The starting design is an antibody Fv modelled against a DUF2188 domain-containing protein. Every structure here is computed, so read each effect on binding as a prediction, not a measurement.

Target: MSIRSLAKNLPADPDKAGWVLGWGVLRDRYPWHFVDVFADQTTARAEAQRRGAGYVVEFGSHRLGSDEFVCGVTPPEG

Starting design: VH: QVQLQESGAEVMKPGASVKISCKATGYLSQKDSFEWVKQRPGHGLEWIGEIAYASGRTYYNEKFKGKATFTADTSSNTAYMQLSSLTSEDSAVYYCARYSEDDIYWGQGTTLTVSS VL: DIELTQSPATLSVTPGDSVSLSCRASQSVGNLLHWYQQKSHESPRLLIKYASTLDSGIPSRFSGSGSGTDFTLSINSVETEDFGMYFCQQVGGEEKTFGGGTKLEIK

Numbering runs sequentially along each chain, not by an antibody scheme. The Fv sits over the target loop from D28 to W32. Target Y30 lies among heavy-chain Y99 and light-chain H34, Y50, V91 and K96, while target R29 pairs with heavy-chain E50 and light-chain E94. CDR-H2 covers target D28, and CDR-H1 reaches target W32 and the strand carrying V70 and C71.

## Step 1: heavy-chain S33->L + R57->K

Heavy-chain S33 only grazes target Y30, while heavy-chain R57 lies against target D28 and V56 and forms salt bridges with D28 and E58. The variant looks like a worse binder than the starting design in the prediction, so it is dropped.

The leucine packs against target R29 and Y30. The lysine keeps the salt bridges but not the packing, and heavy-chain E50 and S55 lose their hydrogen bonds to the target loop. Either crowding by leucine or the loss of arginine's broad, flat end could be responsible.

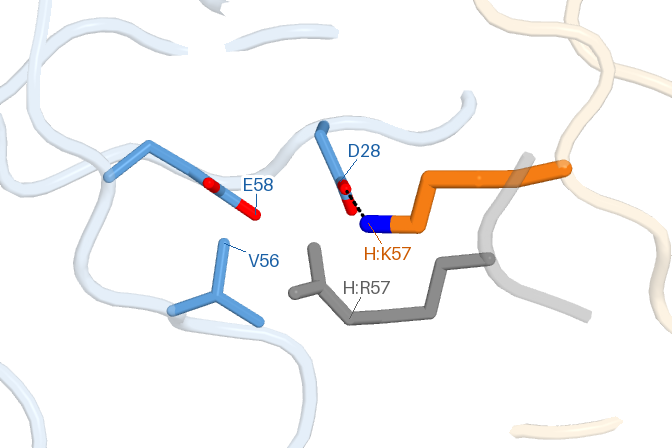
Heavy-chain R57->K beside target D28, V56 and E58, with the old side chain gray, the new one orange and target residues blue. In every panel, a dashed line is a polar contact in that particular model; the text goes by what most predictions agree on, which may be fewer bonds.

## Step 2: light-chain K96->Y

This CDR-L3 lysine rests on target Y30 and hydrogen-bonds to its backbone, with its positive charge close to target R29. The mutation boosts predicted affinity, and the variant becomes the working design.

Tyrosine keeps the Y30 contacts and also packs against and hydrogen-bonds to target R29. The likely benefit is trading charge repulsion for a neutral ring that suits an arginine neighbour, even though light-chain E94 loses its salt bridge.

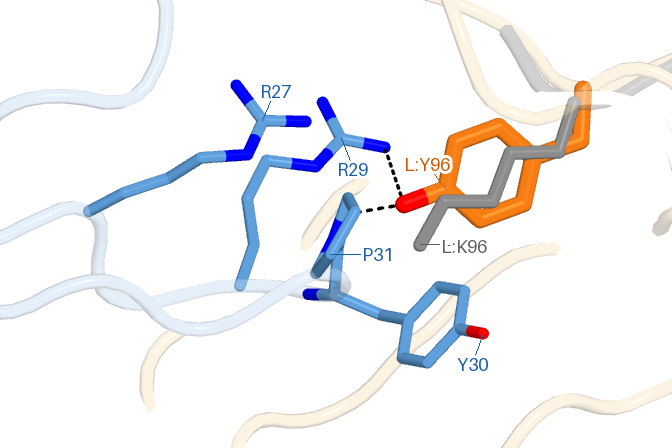
Light-chain K96->Y with target R27, R29, Y30 and P31.

## Step 3: light-chain Y50->P

Light-chain Y50, in CDR-L2, hydrogen-bonds to target Y30. The variant is expected to show weaker binding than the working design and is set aside.

Proline hardly reaches target Y30 and has no hydroxyl to offer it. The missing hydrogen bond is the simplest explanation, though proline may also constrain the loop.

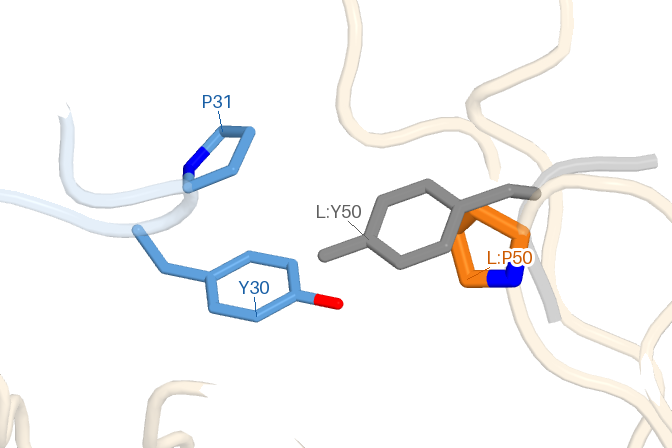
Light-chain Y50->P with target Y30 and P31.

## Step 4: heavy-chain E101->S

This CDR-H3 glutamate sits near target D67, another negative charge. As modelled, the variant looks like neither a better nor a worse binder, and the working design keeps its glutamate.

Serine removes the repulsion but only brushes target Y30 and W32. Meanwhile, heavy-chain Q30 loses a hydrogen bond and heavy-chain E50 its salt bridge. Perhaps these effects cancel, or the repulsion is mild to begin with.

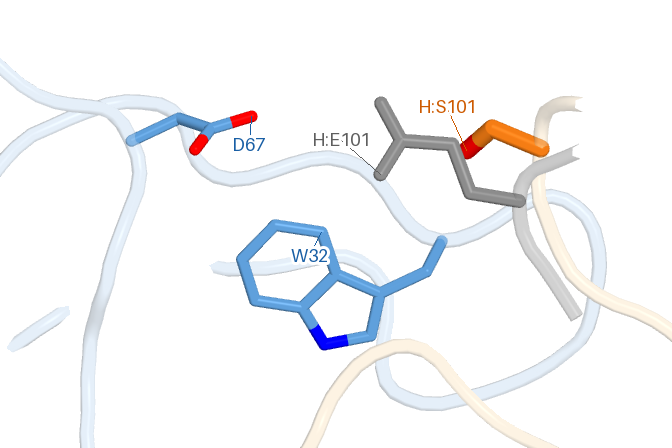
Heavy-chain E101->S with target W32 and D67.

## Step 5: heavy-chain Q30->E + R57->K

Heavy-chain Q30 packs against target W32, makes a backbone hydrogen bond with it and also bonds to the backbone of target F69. Heavy-chain R57 bridges to target D28 and E58 and touches V56. The pair severely compromises predicted affinity and is discarded.

The glutamate is left skimming the target, and the lysine keeps only the D28 salt bridge. Heavy-chain E50 also lets go of target Y30. Glutamate lacks the amide that lets glutamine donate to a backbone carbonyl, which plausibly matters, but the lysine may share the blame.

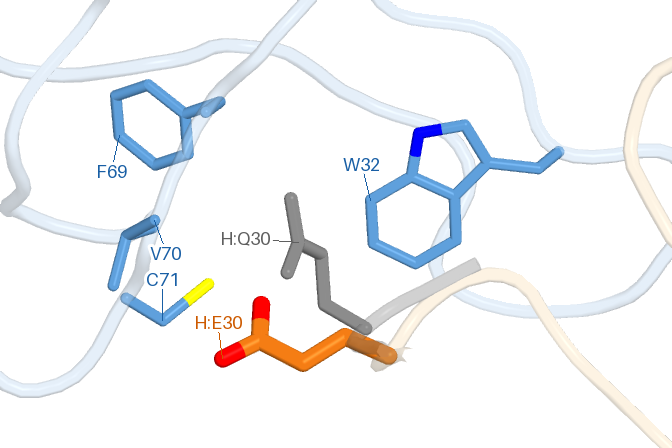
Heavy-chain Q30->E with target W32, F69, V70 and C71.

## Step 6: heavy-chain Q30->I + Y59->S

Heavy-chain Q30 holds target W32 and the F69 backbone, while heavy-chain Y59 lies on target R29 and hydrogen-bonds to the D28 backbone. The prediction is for far weaker binding than the working design, which stays as it is.

The model cannot place this variant reliably, so there are no new contacts to interpret. Losing an amide and an aromatic ring may loosen separate parts of the interface at once.

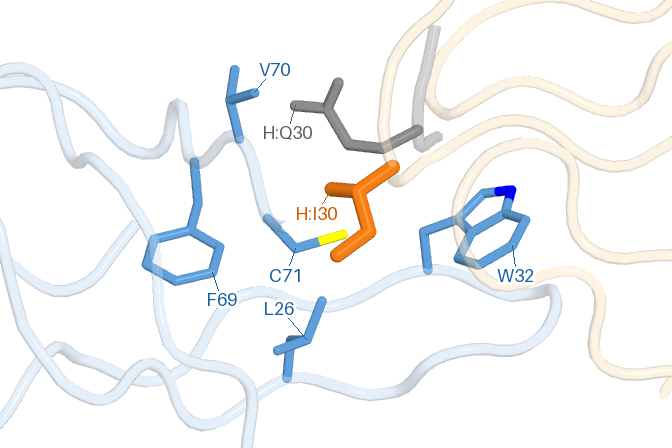
Heavy-chain Q30->I with target L26, W32, F69, V70 and C71.

## Step 7: heavy-chain E50->I + Y59->T

Heavy-chain E50 packs against target R29 and Y30, pairs with the R29 charge and hydrogen-bonds to the Y30 backbone. Heavy-chain Y59 contacts target R29 and the D28 backbone. This looks like a worse binder in the model and is not kept.

Isoleucine retains only packing on target R29, which threonine scarcely reaches. Heavy-chain S33 picks up a bond to the Y30 backbone, but that apparently cannot make up for the contacts lost along the loop.

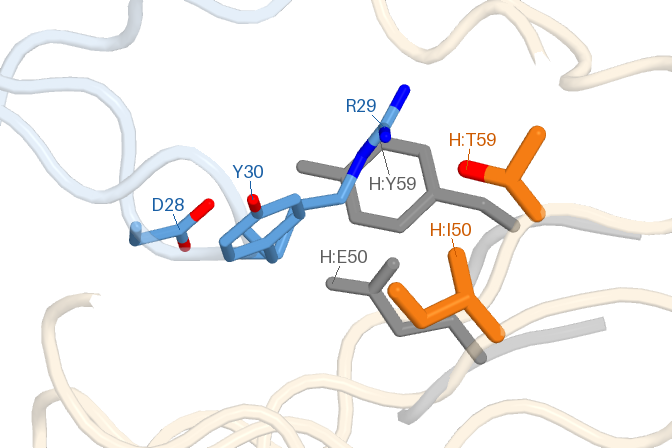
Heavy-chain E50->I + Y59->T with target D28, R29 and Y30.

## Step 8: heavy-chain A54->R + light-chain G30->D

Neither residue, in CDR-H2 and CDR-L1 respectively, touches the target consistently. Together the mutations raise predicted affinity, and both enter the working design.

The new side chains make no lasting contact either. Elsewhere, heavy-chain Q30 gains packing and a hydrogen bond at target C71, and heavy-chain R57 settles against target D28, while heavy-chain K31 and E50 lose salt bridges. The contacts do not really explain the gain, and neither mutation can be credited alone.

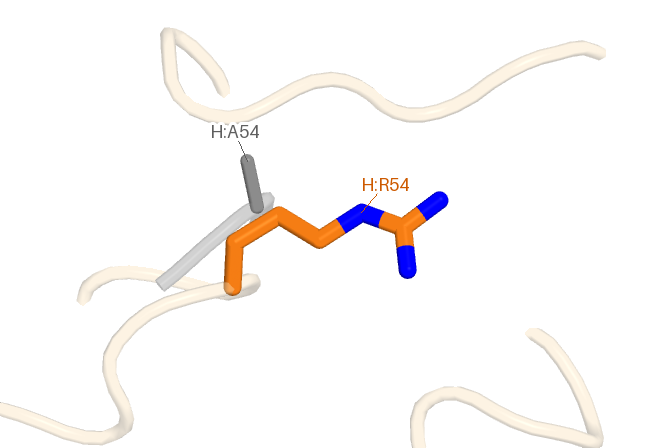
Heavy-chain A54->R, with no target residue near enough to draw.

## Step 9: heavy-chain Y59->I + light-chain Y50->L

Heavy-chain Y59 lies on target R29 and bonds to the D28 backbone, and light-chain Y50 bonds to target Y30. Binding is expected to be weaker than for the working design, so both tyrosines stay.

Isoleucine still packs against target R29, but leucine makes only glancing contact with Y30. Neither can replace a hydroxyl, and heavy-chain E50 and S55 lose hydrogen bonds too. Shedding these polar contacts probably outweighs the new packing by light-chain L32 and H34.

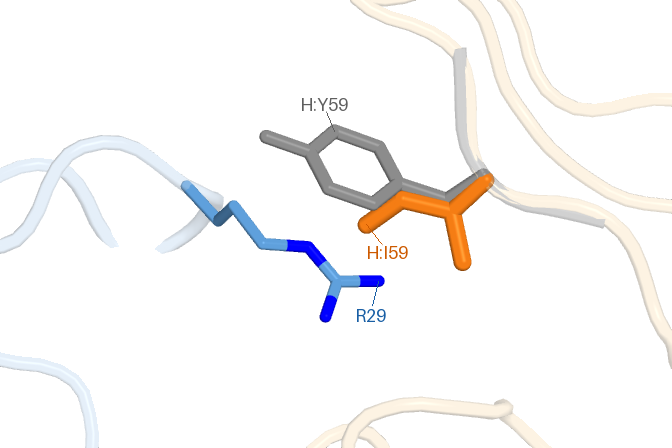
Heavy-chain Y59->I with target R29, the old binder overlaid on the new pose.

## Step 10: heavy-chain E50->Y + light-chain E94->W

Heavy-chain E50 contacts target R29 and Y30, including the Y30 backbone, and light-chain E94 makes a backbone hydrogen bond with target R29. The model makes this look like a far worse binder, and it is dropped.

Tyrosine packs only against target R29, while tryptophan lies on target A53 and G54. The hydrogen bonds at both positions vanish, and heavy-chain Q30 leaves target C71. Large rings may displace the loop, although heavy-chain E35 steps in to pair with R29.

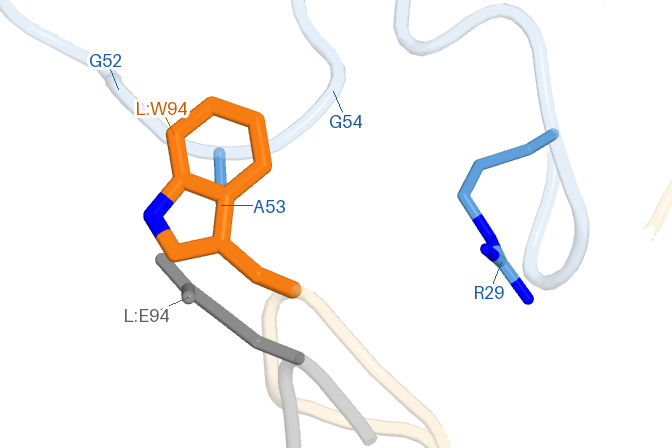
Light-chain E94->W with target R29, G52, A53 and G54.

## Step 11: heavy-chain S55->A + light-chain Y50->W

Heavy-chain S55 hydrogen-bonds to target D28, as light-chain Y50 does to target Y30. The mutations reduce computed affinity and are not carried forward.

Alanine is barely in contact with target D28. Tryptophan packs against target Y30 and P31 without the hydrogen bond. Extra surface seems a poor trade for these hydroxyls, though their separate contributions are unknown.

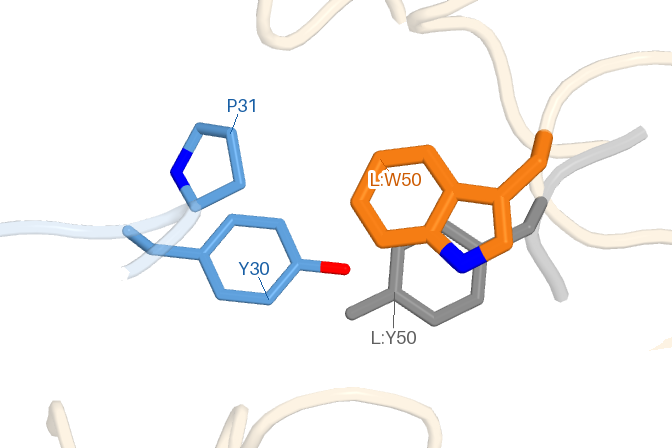
Light-chain Y50->W with target Y30 and P31.

## Step 12: heavy-chain Y99->W + light-chain V91->L

These residues pack against target Y30 from CDR-H3 and CDR-L3. The variant is predicted to bind more strongly and takes over as the working design.

Both larger side chains still contact target Y30. Heavy-chain E50 regains its salt bridge with target R29, and heavy-chain A52 and Y59 close onto target D28. A snugger pocket may seat the whole loop better, with no existing hydrogen bond sacrificed, but the credit belongs to the pair.

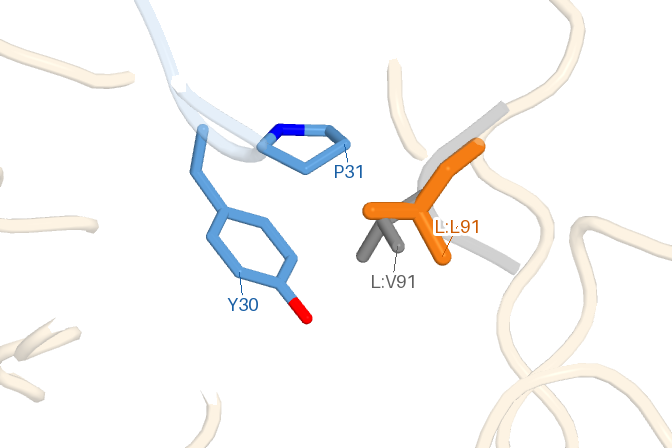
Light-chain V91->L with target Y30 and P31.

## Step 13: heavy-chain D102->Y + light-chain Y96->W

Heavy-chain D102 just brushes target Y30. Light-chain Y96 packs against target R29 and Y30 and by now hydrogen-bonds to R27, R29 and the Y30 backbone. The variant looks like a worse binder in the prediction and is left behind.

The new tyrosine finds no stable contact. Tryptophan keeps the packing but none of the hydrogen bonds, suggesting that a ring alone is not enough here, although the heavy-chain mutation could also contribute.

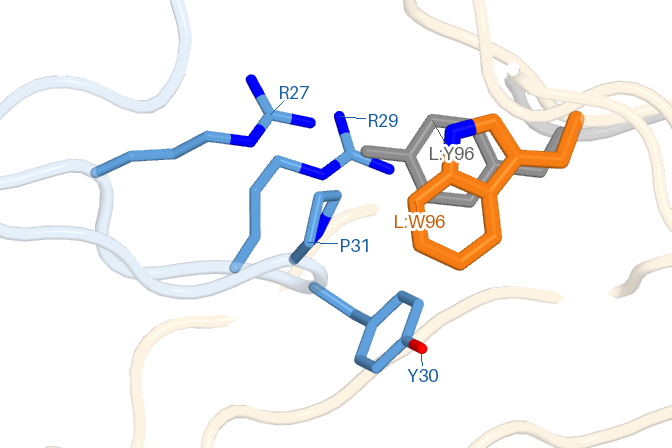
Light-chain Y96->W with target R27, R29, Y30 and P31.

## Step 14: heavy-chain S33->I + E50->F

Heavy-chain S33 sits at the edge of target Y30, while heavy-chain E50 pairs with target R29, packs against both residues and bonds to the Y30 backbone. The mutations compromise modelled affinity, leaving the working design unchanged.

Isoleucine packs against target R29 and Y30, and phenylalanine against R29 alone. As with the earlier isoleucine and tyrosine at heavy-chain position 50, the carboxylate's polar contacts disappear, which is a likely cost.

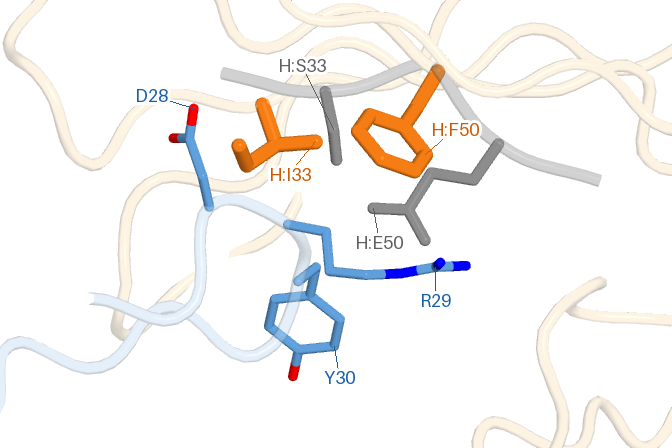
Heavy-chain S33->I + E50->F with target D28, R29 and Y30.

## Step 15: heavy-chain S33->T

Heavy-chain S33 again starts with only marginal contact to target Y30. The variant is expected to bind on par with the working design, so serine stays.

Threonine packs against target R29 and Y30, as leucine and isoleucine do. A methyl group seems to fit, but added packing here brings no evident benefit.

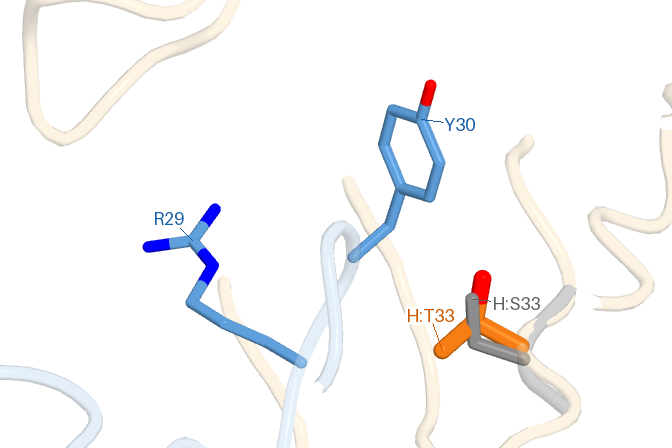
Heavy-chain S33->T with target R29 and Y30.

## The final design and what the target wants

The best design comes from step 12 and carries heavy-chain A54->R + Y99->W and light-chain G30->D + V91->L + K96->Y. It is predicted to bind far better than the start, with a confidently modelled interface.

Final design: VH: QVQLQESGAEVMKPGASVKISCKATGYLSQKDSFEWVKQRPGHGLEWIGEIAYRSGRTYYNEKFKGKATFTADTSSNTAYMQLSSLTSEDSAVYYCARWSEDDIYWGQGTTLTVSS VL: DIELTQSPATLSVTPGDSVSLSCRASQSVDNLLHWYQQKSHESPRLLIKYASTLDSGIPSRFSGSGSGTDFTLSINSVETEDFGMYFCQQLGGEEYTFGGGTKLEIK

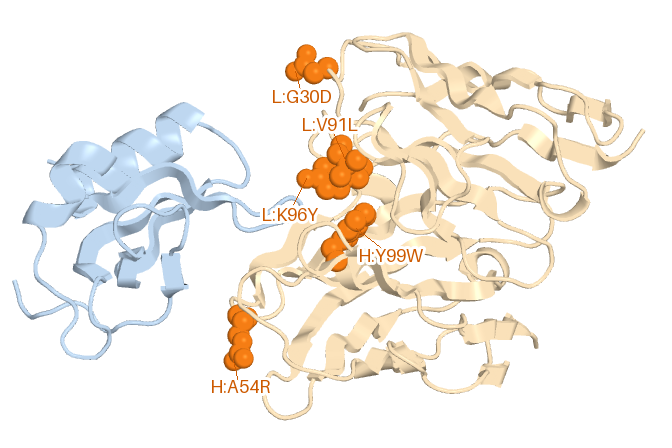
The whole final complex, with the target pale blue, the binder pale orange and side chains that differ from the start as orange spheres.

The predictions favor enclosing target Y30 with large hydrophobic side chains at heavy-chain 99 and light-chain 91, while light-chain H34 and Y50 supply hydrogen bonds. Beside target R29, they favor tyrosine at light-chain 96 and glutamate at heavy-chain 50, whose bond to the Y30 backbone tracks the outcomes better than its salt bridge does.

Around target D28, they favor keeping the hydroxyls of heavy-chain S55 and Y59 and the arginine at heavy-chain 57. Heavy-chain Q30 supplies an amide for the backbone of target F69 and C71. Most of these preferences come from paired mutations, so individual assignments are tentative.

On these predictions, avoid a positive charge next to target R29, and avoid trading a hydrogen-bonding side chain for hydrophobic bulk. Extra size looks most useful where the existing contact is already just packing against target Y30.